The UPF0102 protein AMK73_00335, a bacterial protein from a family with no settled function, poses a mixed chemical problem. The chosen site is made of strands, helices and loops, and it sets greasy and aromatic side chains close to acidic ones. A binder has to cover the first with matching nonpolar surface without leaving the second unanswered, and some of the contacts on offer are to backbone rather than side chains. The starting binder was a nanobody. Everything said here about structure or binding was computed from predicted complexes and judged at the interface, not measured, so whether any of these designs really binds is unknown.

Target sequence: MGRRGEREAADHLKRLGYTILERNYRIRQGEIDLVAFRDGVLAFVEVRAQTEPAMVDALYTITRRKQRRIIKAAQTYVALNAVERGEVELRFDVVAVLFNDRGQRRDIRHIEGAFQETPKGFT

Starting nanobody sequence: DVQLVESGGGVVQPGGSLRLSCVASGYTSSIFIMGWYRQAPGKEREKVAHIFWFGYIKYADSAKGRFTISRDESKNTVYLQMNSLRPEDTAAYYCRASLPYRGESYWGQGTLVTVSS

Structure prediction before any mutation:
Amino acid sequence: MGRRGEREAADHLKRLGYTILERNYRIRQGEIDLVAFRDGVLAFVEVRAQTEPAMVDALYTITRRKQRRIIKAAQTYVALNAVERGEVELRFDVVAVLFNDRGQRRDIRHIEGAFQETPKGFT
Amino acid sequence: DVQLVESGGGVVQPGGSLRLSCVASGYTSSIFIMGWYRQAPGKEREKVAHIFWFGYIKYADSAKGRFTISRDESKNTVYLQMNSLRPEDTAAYYCRASLPYRGESYWGQGTLVTVSS
């Protein structure tokens, strides 16, 4: 399911004109399911997949802990590729994939900017 | 080890054109980002234009419509065609490159562009 959901999400993004730059990017402190690029936006994508009956609202909600792990991995990706400020915009997205109980894809949705890099305000 | 060599700078009248070249050598992996920065006397270094390995190009507002970045992959060379030059384009122009997962920027020595009557 997870591998199938990620493939469905990647294919969906490609149909929307994204270039997939990385899949399953991992560091010790976090991970990103897909790194994608379109029109000056570097999108760090969390893929959520479930089979019906699904907790539909839960597909879109990313815990603060998970957000921090994705943000940390994204910061590392940017630093290791020496991406300078202003060369791209960074965005954190969710792609939600819903399957029926026969394993057929029922729905796929892309939520652009599902959360922000600023995990909290000033101390 | 990684070396970037700029050329093509010079003195030109307002409204003129110049073509800068940046030749990269001393590496075995693909370049991730390559592009041009400039620094005028007494000012901060600013972005001009850059190109990603997958072909995306971005221009600074000051460069849009007048400057064109291009790449010759067979020669590891990036060009900056500068048209309709103005006195405010006077600066040292620097080439920058990054390599995948190296965590470093590489810079050339710079080439001077002077736009003056």

Numbering runs sequentially along each chain, not by an antibody scheme. On the target, T19, L21, E22, Y25 and F37 lie in strands, Y77, L80, N81 and E87 in helices, and G40, A82, V83, E84 and V88 in loops. In the starting model, the binder's CDR1 placed F32 on N81 and I33 on V83 and E87. Its CDR2 put F54 against L21 and F37, and F52 against V88. In CDR3, R96 formed salt bridges with E84 and E87, while Y101 bonded to E22 and packed on Y77, L80 and N81.

The first mutation was P100R, in CDR3. The mutant scored above the starting design and became the running best. P100 had made only slight contact with the target's L80 and N81; R100 formed a salt bridge with E22 and a hydrogen bond to the backbone of L21. The likely reason is charge, a positive side chain meeting an acid. F32 also gained packing on Y77 and V83, and F54 on T19.

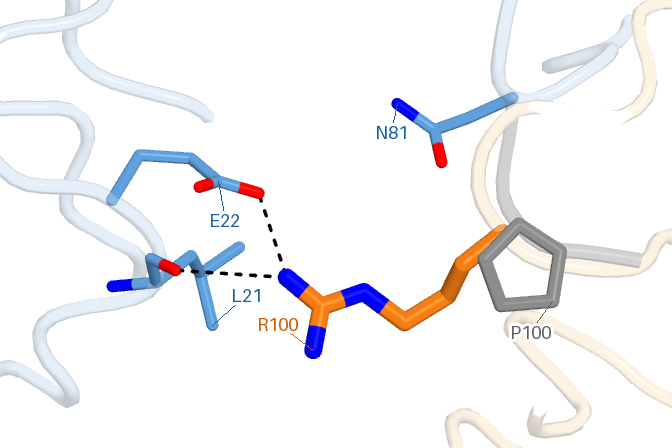
P100R beside target residues L21, E22 and N81, with the old side chain in gray, the new one in orange and the target's residues in blue. These views use one predicted model apiece and draw its polar contacts as dashes; only those that persist from model to model count as bonds in the text.

R102N, also in CDR3, left the predicted binding about level, and the running best was kept. Both R102 and N102 shared a backbone-to-backbone hydrogen bond with the target's L80. Since neither side chain made a listed contact, swapping them probably mattered little, though F32 lost its packing on Y77.

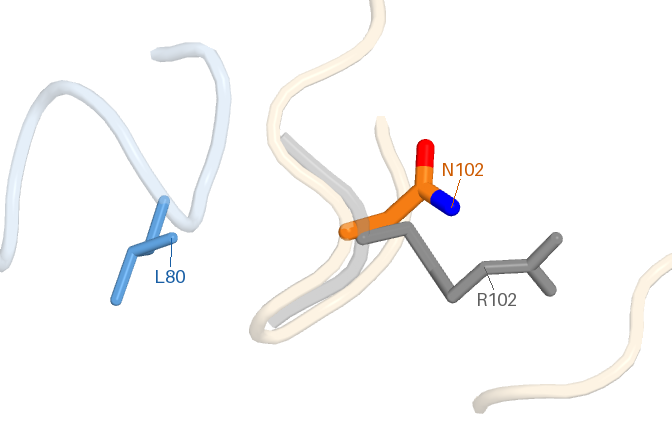
R102N beside target residue L80.

The next mutant joined Y56F in CDR2 to G103R in CDR3. It was predicted to bind more weakly than the running best and was dropped. F56 still packed on the target's F37, D39 and G40, but without the hydroxyl it lost a hydrogen bond to the backbone of G40. R103 packed on L80 where G103 had made a backbone-to-backbone hydrogen bond, and R96 lost its salt bridge with E84. The two mutations came together, so the blame can't be divided.

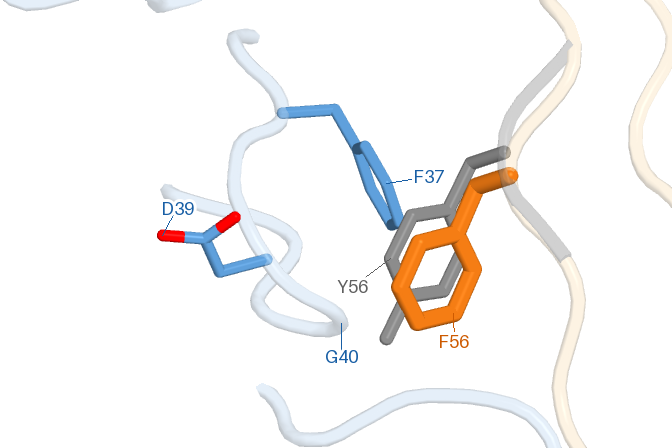
Y56F beside target residues F37, D39 and G40.

Y56E was then paired with E104D in CDR3. This mutant also scored below the running best, which stayed in place. E56 kept a hydrogen bond to the backbone of G40 and bonded to that of D39, but packed only on F37. It also brought a negative charge near the acidic D39, a plausible source of repulsion. D104, like E104, made only marginal contact with A82, and F32 lost Y77. The pairing leaves the cause open.

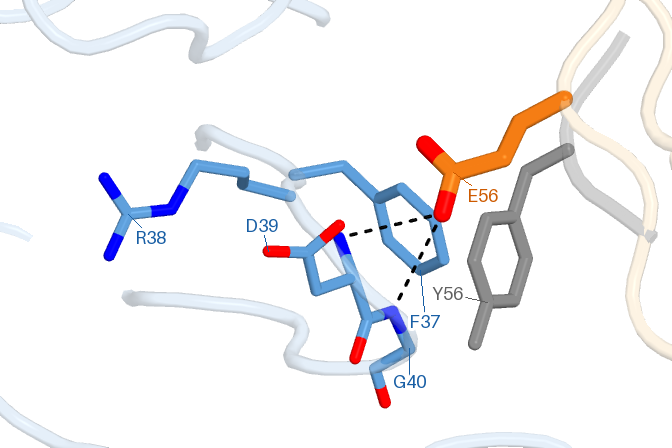
Y56E beside target residues F37, R38, D39 and G40.

G103M tested position 103 alone. It was predicted to weaken binding, and the running best was unchanged. M103 packed on the target's L80, but the backbone-to-backbone hydrogen bond that G103 had made there was gone. Glycine has no side chain, so the added bulk may have kept the two backbones from pairing.

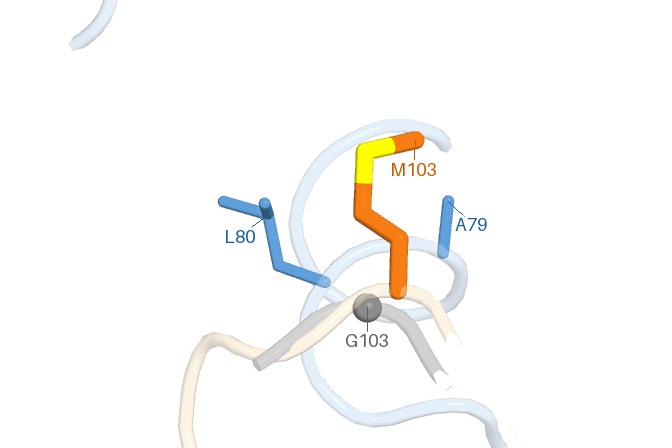
G103M beside target residues A79 and L80.

L99M, in CDR3, made almost no difference to the score and was not carried forward. L99 had only grazed the target's L80 and N81, and M99 did the same. One nonpolar side chain had replaced another of similar size where little contact was at stake.

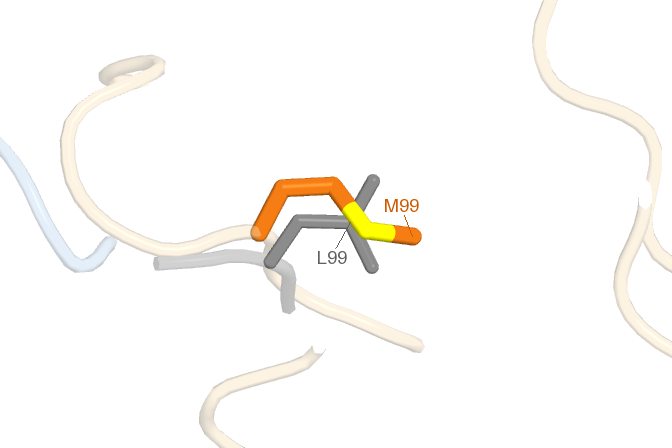
L99M, with no target residue close enough to be drawn.

R100S and G103V were combined in the next CDR3 mutant. It scored far below the running best and was rejected. R100 had held the salt bridge with E22 and the bond to the backbone of L21, and G103 the backbone pairing with L80. The model did not place S100 or V103 with confidence, so their new contacts can't be read. Serine has no charge to offer E22, but the pair does not show how much that cost.

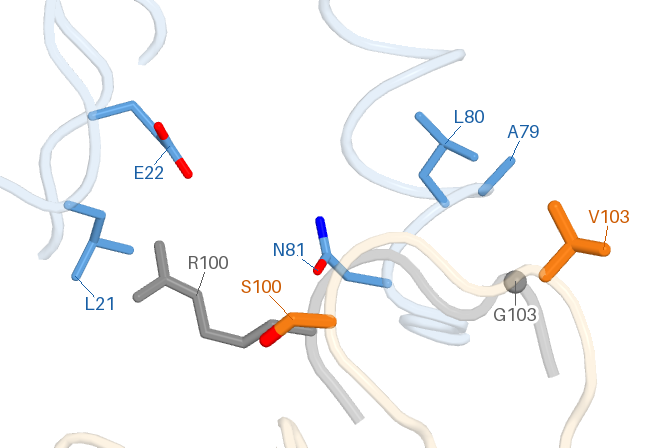
R100S and G103V beside target residues L21, E22, A79, L80 and N81.

G103N put a small polar side chain at the same glycine. It was predicted to bind more weakly than the running best, which was retained. N103 packed on the target's L80 but, like M103, lost the backbone-to-backbone hydrogen bond. Polarity did not rescue the position, which again points to the presence of a side chain as the likely trouble.

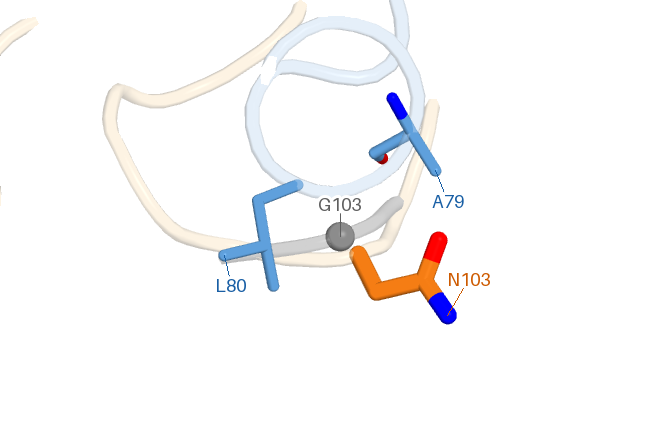
G103N beside target residues A79 and L80.

F54Y in CDR2 was tried with S105H in CDR3. The mutant was predicted to bind much more weakly, and the running best stood. F54 had packed on the target's T19, L21 and F37, while S105 had bonded to E84. Neither Y54 nor H105 was placed confidently, so the contacts explain nothing here, and the two mutations can't be separated.

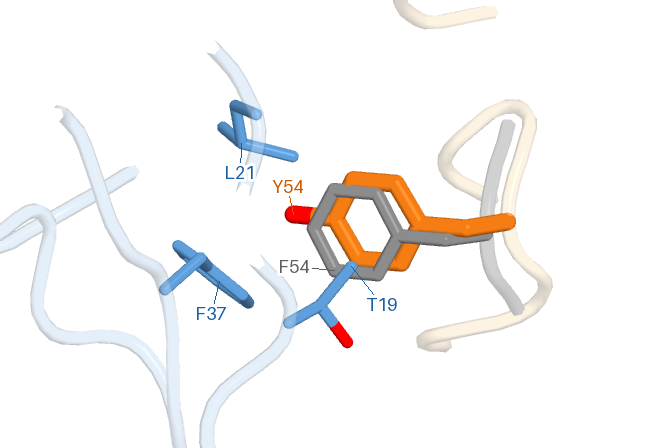
F54Y beside target residues T19, L21 and F37.

F52Y, in CDR2, was predicted to strengthen binding by a large margin and became the running best. F52 had packed on the target's F37 and V88; Y52 gave up that packing and formed a hydrogen bond to E87. A hydroxyl on the ring probably suits a site edged with acid. Neighbors moved too: K47 gained a salt bridge with E87, H50 a hydrogen bond to E87, and Y56 one to the backbone of E87. Y37 lost its bond to E87, and F54 its packing on T19.

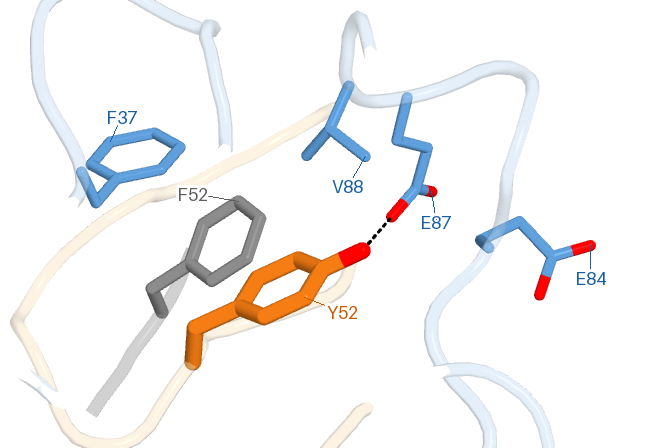
F52Y beside target residues F37, E84, E87 and V88.

R102N was tried again on this new background. It scored about the same as the running best, which did not change. N102 kept the backbone-to-backbone hydrogen bond with the target's L80, just as R102 had. The side chain seems to matter little here, in line with the earlier test.

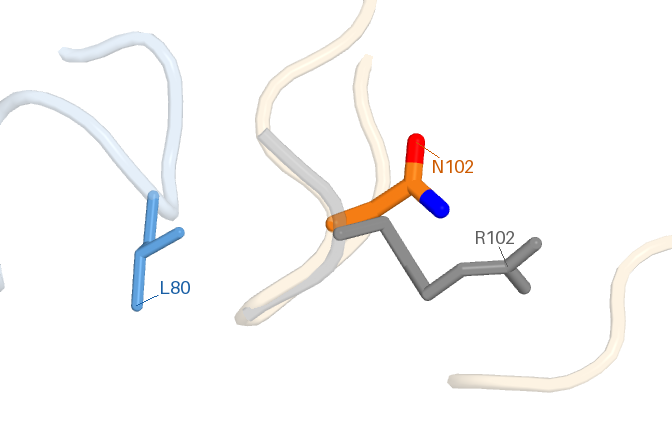
R102N, on the background carrying Y52, beside target residue L80.

Y101L and S105L, both in CDR3, were made together. The mutant scored above the running best and replaced it. Y101 had bonded to the target's E22, packed on E22, Y25 and Y77, and made backbone hydrogen bonds to L80 and N81. L101 kept only the packing on Y25 and Y77 and the backbone bond to N81. S105 and L105 both made marginal contact with A82. Y52 gained packing on V83, while R100 lost its bond to the backbone of L21. On balance the contacts don't explain the gain, and neither leucine can be credited alone.

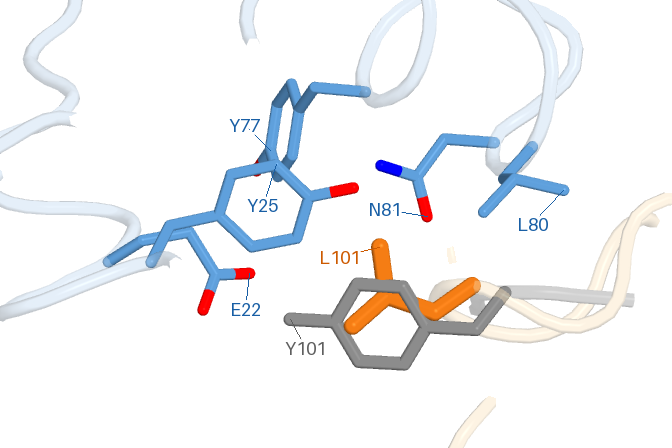
Y101L beside target residues E22, Y25, Y77, L80 and N81.

F32H, in CDR1, was predicted to weaken binding, so the running best was kept. F32 had packed on the target's Y77 and N81. H32 gained a hydrogen bond to N81 but lost Y77, and W53 lost its packing on L21. A smaller, more polar ring is probably a poorer partner for the aromatic Y77.

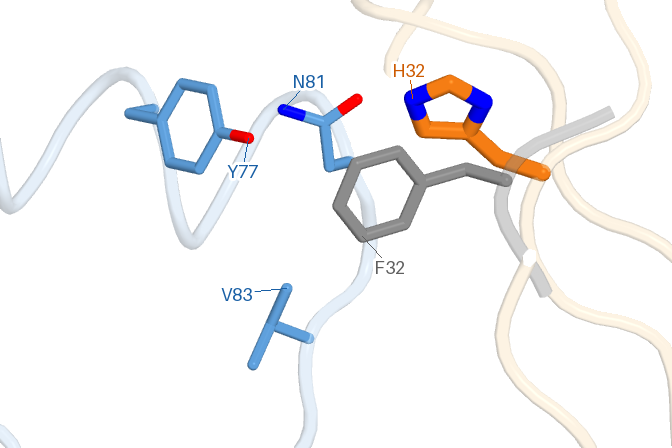
F32H beside target residues Y77, N81 and V83.

Y52H in CDR2 was joined to S98R in CDR3. This mutant scored far below the running best and was discarded. Y52 had bonded to the target's E87 and packed on V83, and S98 had bonded to the backbone of N81. Neither replacement was placed with confidence, so the contacts give no reason, and the pair alone does not say which mutation did the harm.

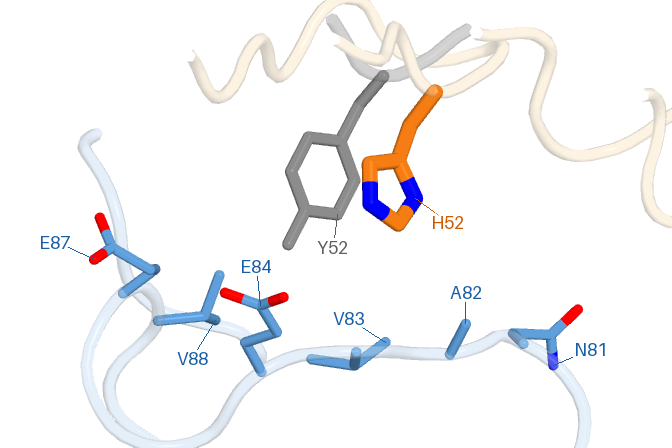
Y52H beside target residues N81, A82, V83, E84, E87 and V88.

I33R, in CDR1, was predicted to bind much more weakly, and the running best remained. I33 had packed on the target's V83. R33 formed salt bridges with E84 and E87, and R96 gained one with E84, yet F32 lost Y77 and Y52 lost V83. The new charge pairs evidently did not make up for the nonpolar contact lost.

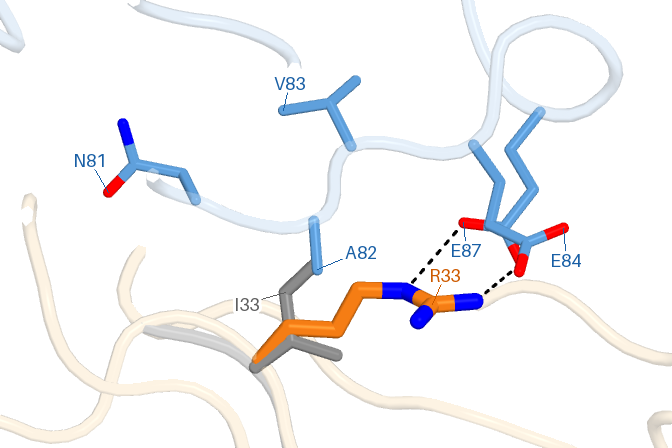
I33R beside target residues N81, A82, V83, E84 and E87.

R100S was now tested by itself. The mutant was predicted to bind far more weakly and was not kept. R100 had held a salt bridge with the target's E22; S100 barely reached L80 and N81, and Y52 lost V83. Losing the charge that answered E22 is the likeliest reason, and it fits the gain first seen with P100R.

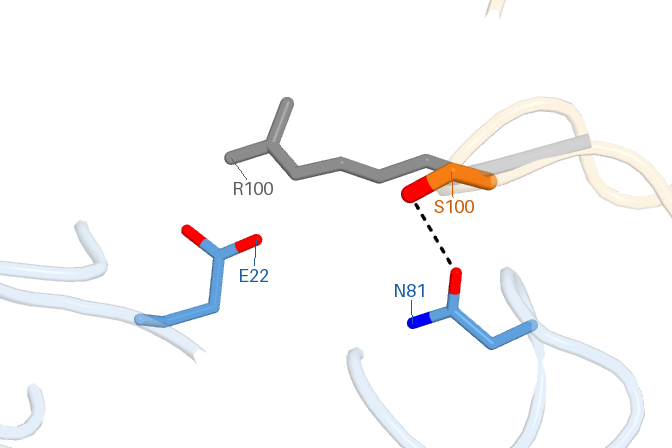
R100S beside target residues E22 and N81.

S98R was likewise tested alone, and it too scored far below the running best, which was unchanged. S98 had bonded to the backbone of the target's N81. R98 instead packed on A82 and formed a salt bridge with E84, but F32 lost Y77, Y52 lost V83 and K47 lost its salt bridge with E84. A long charged side chain probably disturbed a spot that suited a small one.

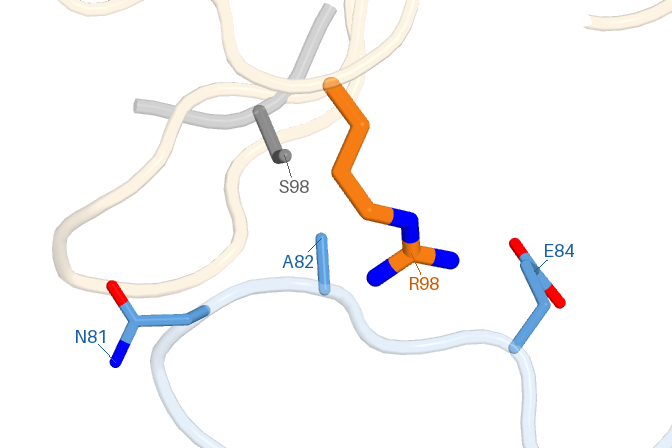
S98R beside target residues N81, A82 and E84.

Y52F and F54H changed two neighboring CDR2 positions at once. Predicted binding was much weaker, and the running best was kept. Without its hydroxyl, F52 packed on the target's F37 and V88 but lost the hydrogen bond to E87. H54 held F37 but let go of L21. H50 and Y56 also lost their bonds to E87. The loss at position 52 mirrors the gain from F52Y, though the pair can't show how much H54 added.

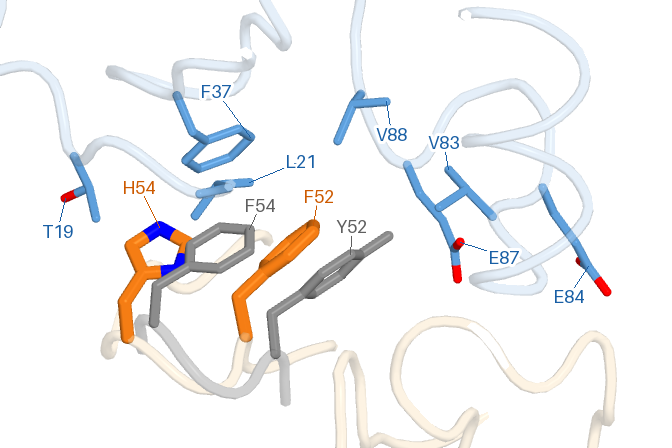
Y52F and F54H beside target residues T19, L21, F37, V83, E84, E87 and V88.

L101M, in CDR3, scored level with the running best and was not adopted. M101 kept the packing on the target's Y25 and Y77 and the backbone hydrogen bond to N81, and added packing on N81. Both side chains are nonpolar and flexible, which probably explains why so little changed.

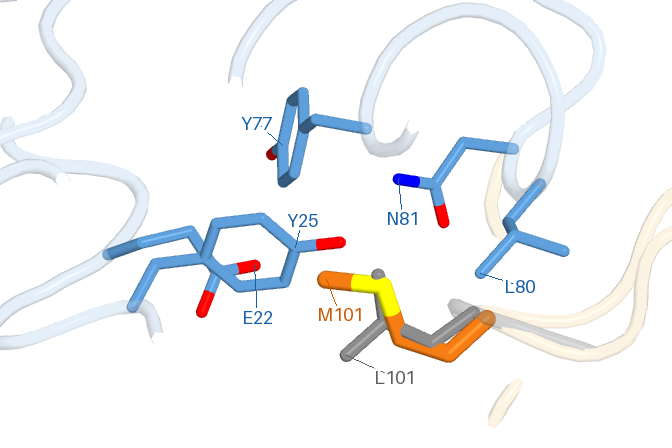
L101M beside target residues E22, Y25, Y77, L80 and N81.

The overall best was therefore the mutant carrying P100R + F52Y + Y101L + S105L, predicted to bind far more tightly than the starting design.

Final nanobody sequence: DVQLVESGGGVVQPGGSLRLSCVASGYTSSIFIMGWYRQAPGKEREKVAHIYWFGYIKYADSAKGRFTISRDESKNTVYLQMNSLRPEDTAAYYCRASLRLRGELYWGQGTLVTVSS

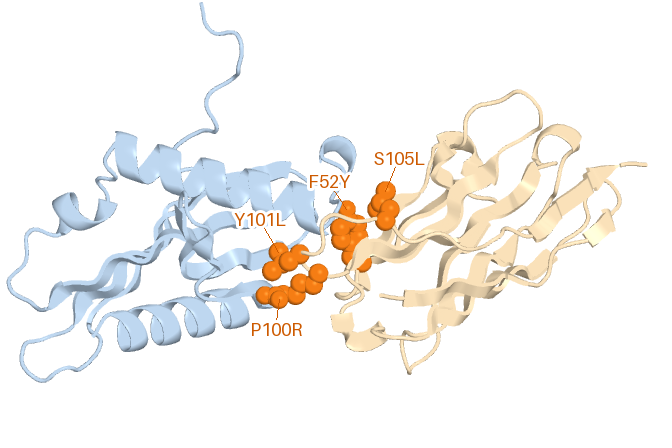
The whole final complex, with the target in pale blue, the binder in pale orange and the side chains that differ from the start as orange spheres.

What the predictions favor at this site is a nonpolar core with a few well-placed polar partners. Position 100 carries a positive charge for the target's E22, and serine there was costly. Position 52 favors tyrosine, an aromatic ring with a hydroxyl for E87; phenylalanine scored lower, while histidine was tried only beside the harmful S98R. F32 and I33 should stay nonpolar, to cover Y77 and V83. Position 101 accepts leucine or methionine against Y25 and Y77, although leucine arrived together with S105L.

Position 103 favors glycine: every replacement came with a weaker prediction, two of them in single tests. Position 98 favors a small serine that bonds to the backbone of N81. F54 and Y56 look worth keeping, but their replacements were tested only in pairs. Positions 99 and 102 tolerated the one change tried at each. The main thing to avoid is adding arginine just because acids are near: it helped at 100, but at 33 and 98 it formed salt bridges and still scored far lower.